Our target was a thioesterase from Bacteroidota: MSRIKLSIPDHFDYLTQMKLRIYDMNYGSHMGNDSVLSIVHEARVRFLASINAEEKNFYGLLLLMADSAIVYKKEAFYGDLLEIKISVSEIYSHGFELFYLISNVSHNLEIARIKTGMVCCDPITRKINRLPKKFAQKFR

Our starting binder was this nanobody: QVQLVESGGGLVQPGRSLRLSCAASGYDVSRGISAWYRQAPGKQRELVASISAHDVIYYADSVKGRFTISRDNGKNTVYLQMNSLKPEDTAVYYCNVNYGKYWGQGTQVTVSS

Folding the sequences together gives this model.
């Protein structure tokens, strides 16, 4: 079997909701595949803000996305209410993994599963840096 | 068997306060995310607030600064303190745990002059 599989983690750390906007639609009048990354990016920014962090200032470091995986389940349409759940699903010495579950509240459907690998970098040298202890301890 | 019992709803005047409680049994609220949702007639059920096992909290923009979610692990209970209530807050409020798996029956909040 050659298809990517993403297992749902056993707990989540953050929830948020968003209505799909016209900007999120593709030519076929449903949520574009590329829009999934933009949607999870907004959700990630909200999650970081909830712990007093930003991508450009993550405990004094830069937080960069090193990789991602997406599994598409169902389509969503303009005006649908989405719920995005985030898990800090893995912690590494120099970064962490975020798992995102997107559900369509309007139709009670799972839309997509996403995983992003996040890495910490020094903002001056641009070299990979160790994950801040405060973050690791909070989500361990 | 998991049970969630919401209480604390009622009829109040605008500007007043209510405190909702969600007492859980059969599920440890300290082990996952707990949330309050609300649904007004003719509208979609919206997320009001949530609190994770690590105390990561979310509030909807419509309630920020007025509502406070909290958890008492010793009582296995989740609370929603609702201050400065507005007619727009009128809805049935539902407690939810385990990311949508377990729901309470709901408690009515009516804000009316």
């Amino acid at each position: 079997m050659s298809r990517i599989k993403l297992s749902i983690p056993d707990h989540f750390d953050y929830l948020t909701q968003m209505k799909l906007r016209i900007y999120d639609m593709n030519y076929g009048s449903h949520m574009g595949n590329d829009s999934v990354l933009s949607i999870v990016h907004e959700a990630r920014v909200r999650f970081l803000a909830s712990i007093n962090a930003e991508e450009k200032n993550f405990y004094g470091l830069l937080l960069l996305m090193a990789d991602s995986a997406i599994v598409y389940k169902k389509e969503a349409f303009y005006g649908d209410l989405l719920e995005i759940k985030i898990s800090v699903s893995e912690i590494y010495s120099h970064g962490f993994e975020l798992f995102y579950l997107i559900s369509n509240v309007s139709h009670n459907l799972e839309i997509a599963r996403i995983k992003t690998g996040m890495v910490c970098c020094d903002p001056i040298t641009r070299k990979i840096n160790r994950l801040p202890k405060k973050f690791a301890q909070k989500f361990r | 068997q998991v049970q969630l019992v919401e209480s604390g709803g009622g009829l109040v005047q605008p500007g007043r306060s209510l405190r909702l409680s969600c007492a859980a049994s059969g599920y440890d609220v300290s082990r996952g995310i707990s949330a309050w949702y609300r649904q007004a007639p003719g509208k979609q059920r919206e997320l009001v607030a949530s609190i994770s096992a690590h105390d990561v909290i979310y509030y909807a923009d419509s309630v920020k600064g007025r509502f406070t979610i909290s958890r008492d692990n010793g009582k296995n209970t989740v609370y929603l303190q609702m201050n400065s209530l507005k007619p727009e807050d009128t809805a049935v409020y539902y407690c939810n745990v385990n990311y949508g798996k377990y729901w309470g029956q709901g408690t009515q909040v009516t804000v009316s002059s």

The site centred on a target strand running from D13 to Q17, with nearby F12, E83 and K85, and the helical residues F47, I51, K138 and F139. The nanobody, numbered sequentially along its chain, met it with both CDRs and framework. Every structure and binding change you will hear about was computed, not measured. Each round mutated the best binder so far, which I'll call the template.

Round one combined R31K in CDR1 with H54K in CDR2. R31 had no steady contact, while H54 hydrogen-bonded to target D13, made a backbone hydrogen bond to K138 and packed on F139. Affinity was estimated to be far higher, and this became the template. K54 kept the latter contacts and formed a salt bridge with D13, and binder I33 reached target F12. Since K31 still had no steady partner, the charge pair is the likelier explanation, though it was not isolated.

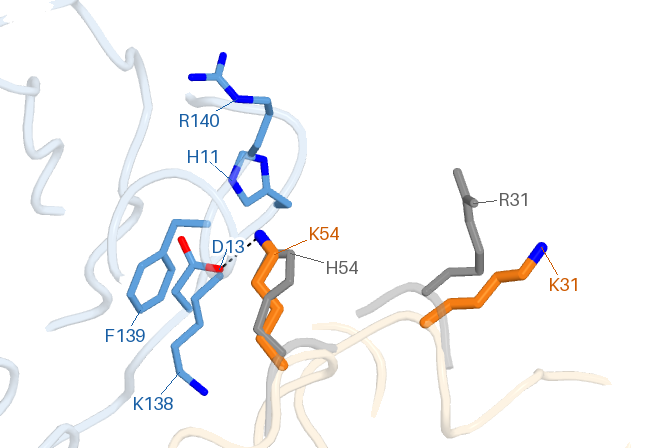
H54K, made with R31K, near target D13, K138 and F139, with old side chains gray, new ones orange and target residues blue. Throughout, dashed lines are the polar contacts of just the one model drawn; the text counts only contacts that most of the models share.

Round two tried S50Y in CDR2, where the serine lay against target L15. Predicted binding was far weaker. The model could not place the binder confidently, perhaps because a ring needs more room than this spot offers.

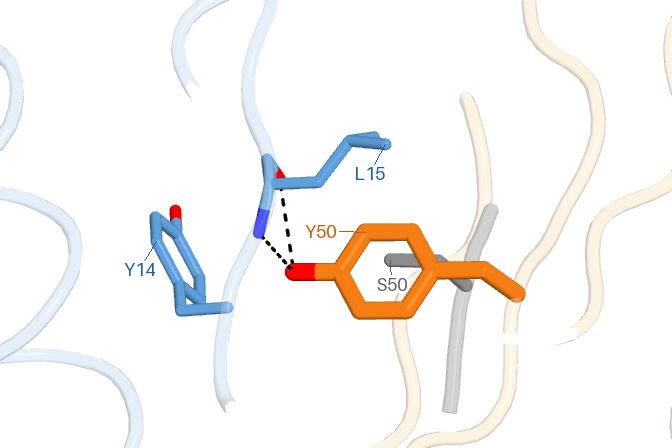
S50Y beside target Y14 and L15.

Round three paired K54S with V56L. K54 held the salt bridge, and V56 nestled among target Y14, F47, I51 and F139. This form was predicted to grip far less tightly, and no reliable complex emerged. Serine cannot supply the charge, and leucine may fit that hydrophobic patch poorly.

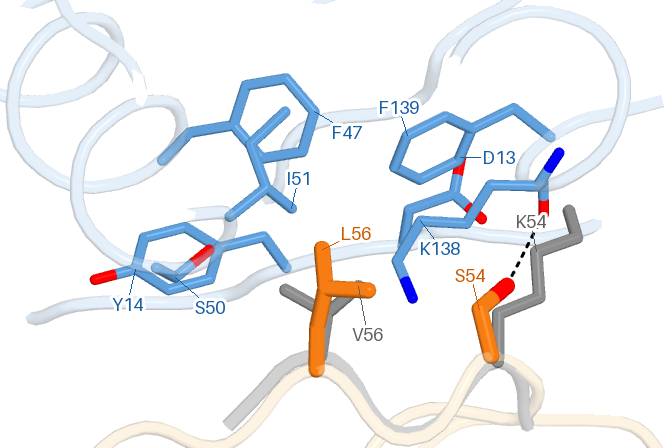
V56L and K54S with target D13, Y14, F47, I51 and F139.

Round four brought K54R and Y58W, replacing the lysine at target D13 and a CDR2 tyrosine lying across target Y14, L15 and T16. Together they were a strongly affinity-reducing change in the model. R54 kept the salt bridge and added hydrogen bonds to the target backbone from K138 to R140. W58 hydrogen-bonded to T16 but left L15. The larger side chains may have fitted less well despite the extra bonds.

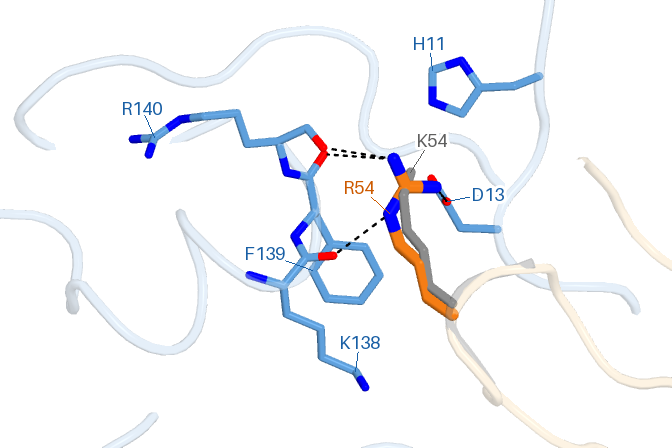
K54R near target D13, K138, F139 and R140.

Round five joined I33T to K54S. In CDR1, I33 covered target F12, Y14 and L15, while K54 paired with target D13. Estimated affinity fell far below the template's, and the binding pose was uncertain. Losing hydrophobic surface, charge or both could account for it.

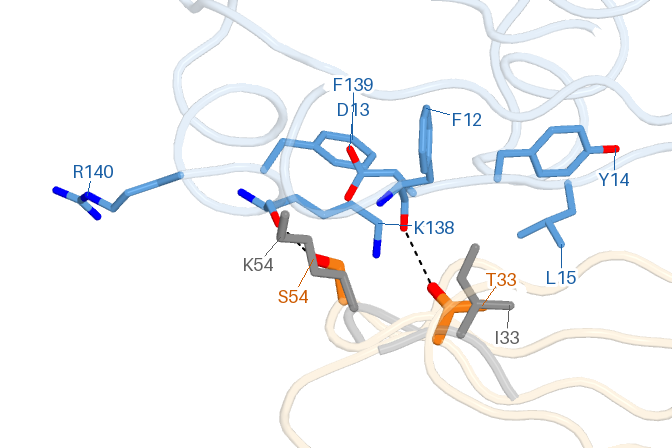
K54S and I33T with target F12, D13, Y14 and L15.

Round six tested A35H and Y99L. A35 only grazed target L15. Y99, in CDR3, packed on target H11 and F12, hydrogen-bonded to F12's backbone and used its own backbone to bond to K85. Binding was computed to be far weaker. L99 retained only the F12 packing and K85 bond, although binder K54 gained a hydrogen bond to H11. H35 now pressed on L15 while binder I33 and S50 lost it, which suggests crowding.

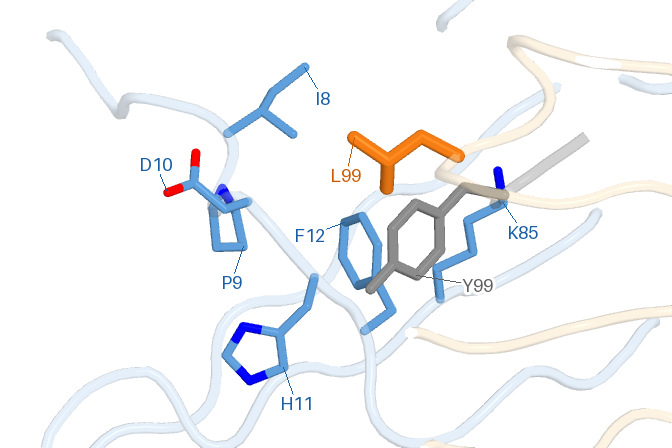
Y99L near target H11, F12 and K85.

Round seven made Y58L alone, removing the ring that spanned target Y14 to T16. The modelled grip was far looser, with no trustworthy pose. A branched side chain probably cannot cover that strand as tyrosine does.

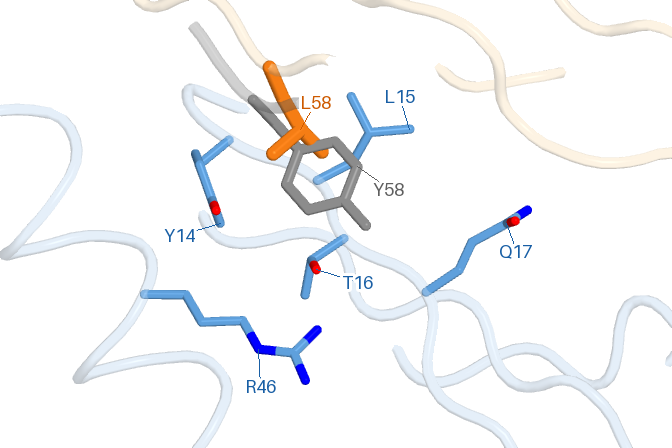
Y58L beside target Y14, L15 and T16.

Round eight combined K54R, at the salt bridge, with I57T, at a CDR2 residue that just brushed target Y14 and the target's own S50. The pair was predicted to reduce affinity. R54 still paired with D13 and added a hydrogen bond to K138's backbone, while T57 stayed peripheral. The contacts do not explain the loss.

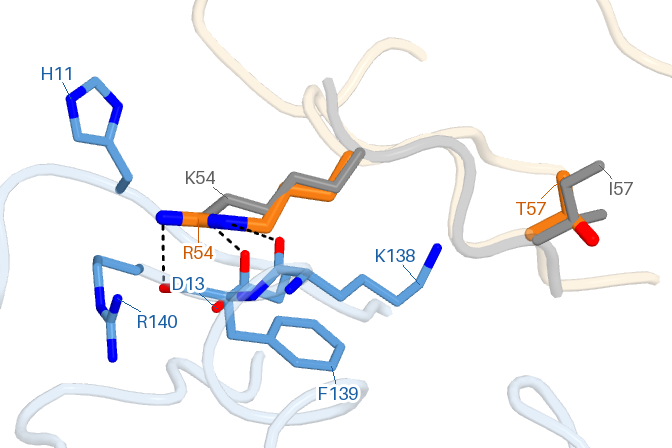
K54R, made with I57T, near target D13, K138 and F139.

Round nine changed neighbours, with I57P at that marginal position and Y58F over target Y14 to T16. Affinity was estimated to be far lower. The contacts were essentially unchanged. Proline may have strained the backbone, or the tyrosine hydroxyl may matter, but we cannot separate the two.

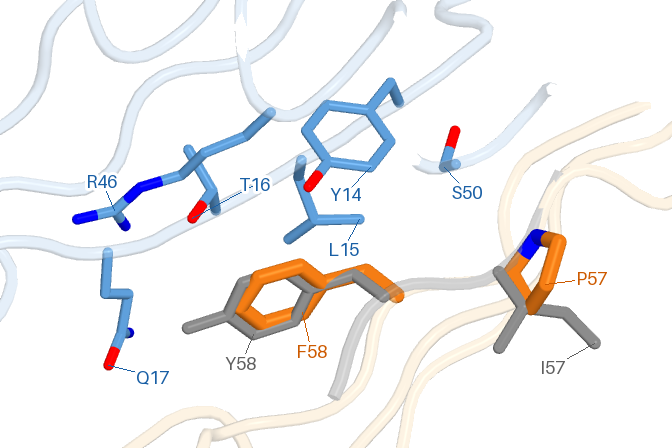
Y58F and I57P with target Y14, L15, T16 and S50.

Round ten tried I57R alone, again where isoleucine skimmed target Y14 and S50. Predicted binding was about the same, so the template stayed. Arginine hardly touched them either, and its charge apparently found no partner.

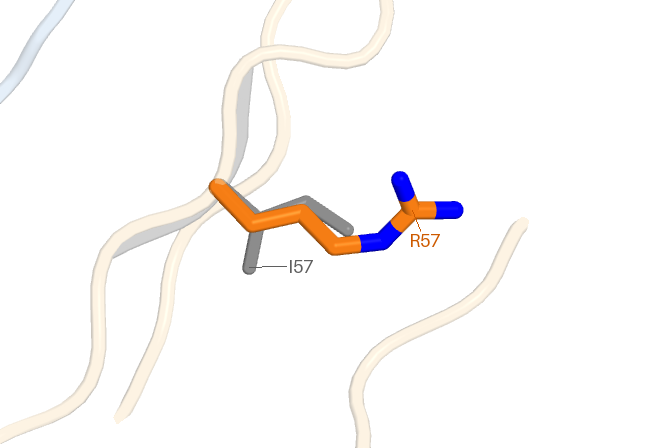
I57R, with no target residue close enough to be drawn.

Round eleven made S52T and V56I in CDR2. S52 rested on target D13, and V56 sat in the patch around target F47. This form was expected to hold the target far less tightly. T52 stayed on D13, while I56 picked up D13 and K138 but lost F47. Binder K54 gained packing on K138, and I33 lost target Y14. Even small additions of bulk may have shifted the loop.

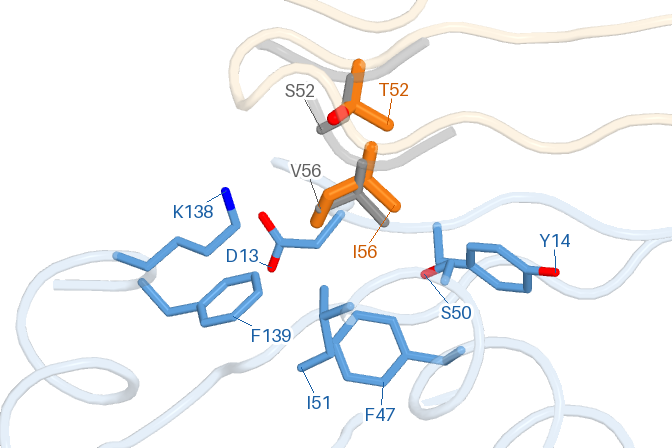
V56I and S52T with target D13, Y14, F47, I51 and F139.

Round twelve paired V56F with Y99L, altering the residue in that hydrophobic patch and the one at target H11, F12 and K85. The model made this a large loss of affinity. F56 gained target K138 but lost Y14, L99 kept only F12, and binder K54 lost its backbone bond to K138. The bulky ring may have displaced CDR2, though leucine could share the blame.

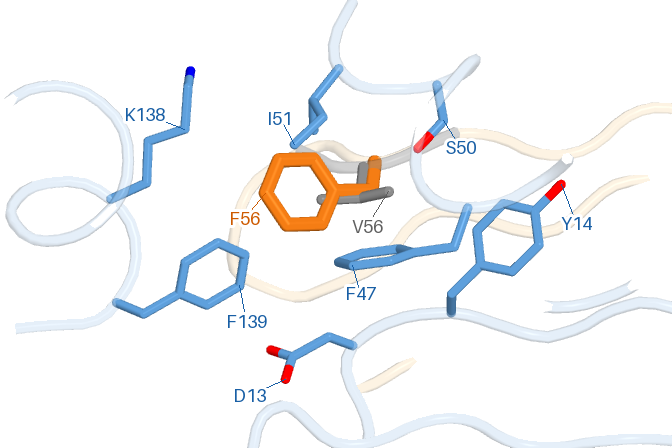
V56F among target Y14, F47, I51, K138 and F139.

Round thirteen introduced N98G and Y99M in CDR3. N98 had no lasting contact, and Y99 engaged target H11, F12 and K85. Estimated affinity was higher, giving us a new template. G98 made no steady contact, and M99 kept just the F12 packing and backbone bond to K85. The contacts do not explain the gain, although glycine might have let the loop settle better.

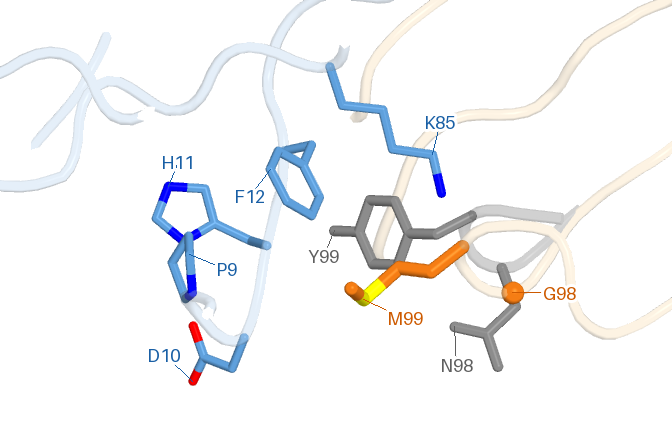
Y99M and N98G near target H11, F12 and K85.

Round fourteen tried I57W, at the isoleucine on the fringe of target Y14 and S50. Computed binding was weaker. Tryptophan remained just as peripheral, so the contacts offer no clear reason.

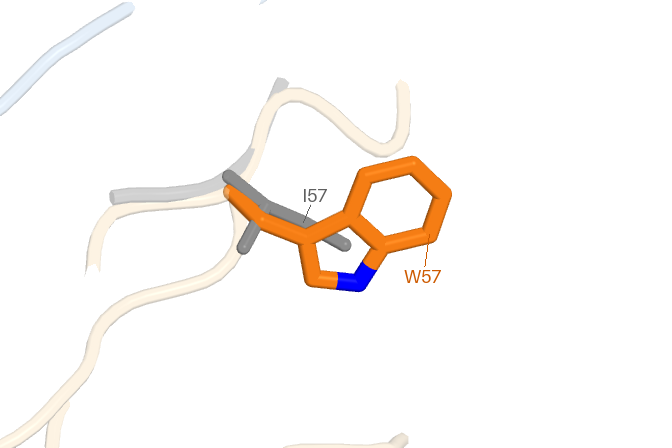
I57W, with no target residue near enough to be shown.

Round fifteen made M99D, where methionine packed on target F12 and bonded through its backbone to K85. This form was predicted to grip more tightly and became the template. D99 preserved both interactions, and framework Y37 showed renewed packing on target E83. A negative charge near K85 may help, although no salt bridge was seen.

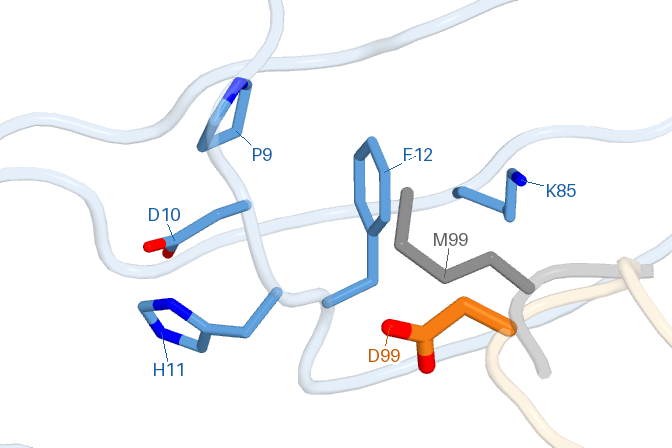
M99D near target F12 and K85.

The best design therefore carried R31K, H54K, N98G and Y99D. Its predicted binding was far stronger than at the start, with a confidently modelled interface. Here is its sequence: QVQLVESGGGLVQPGRSLRLSCAASGYDVSKGISAWYRQAPGKQRELVASISAKDVIYYADSVKGRFTISRDNGKNTVYLQMNSLKPEDTAVYYCNVGDGKYWGQGTQVTVSS

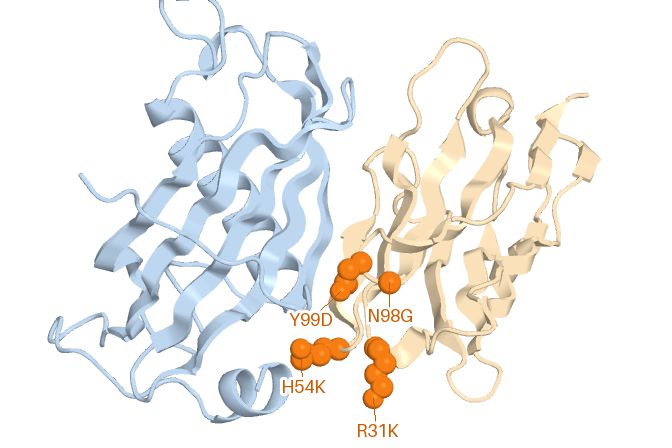
The final complex, with the target pale blue, the binder pale orange and side chains that differ from the start as orange spheres.

So what does this target want? The predictions favor a snug cover for its strand, with hydrophobic I33 over F12 to L15, small S50 against L15, and Y58 over Y14 and T16. They favor lysine at binder position 54, opposite target D13, with serine at 52 and a compact valine at 56 in the F47, I51 and F139 patch. In CDR3 they favor aspartate at 99, tested beside glycine at 98, keeping the packing on target F12 and the backbone bond to K85. Framework Y37, Q44 and L47, never mutated, supplied hydrogen bonds to target E83, S106 and Q17, respectively.

The predictions argue against tyrosine at binder position 50 and leucine at 58, and offer no gain at 57. More tentatively, because these mutations came in pairs, they discourage extra bulk at 35, 52 and 56, serine or arginine at 54, threonine at 33, other rings at 58 and leucine at 99. On this surface, the model seemed to reward fit and well-placed charge more than added contacts.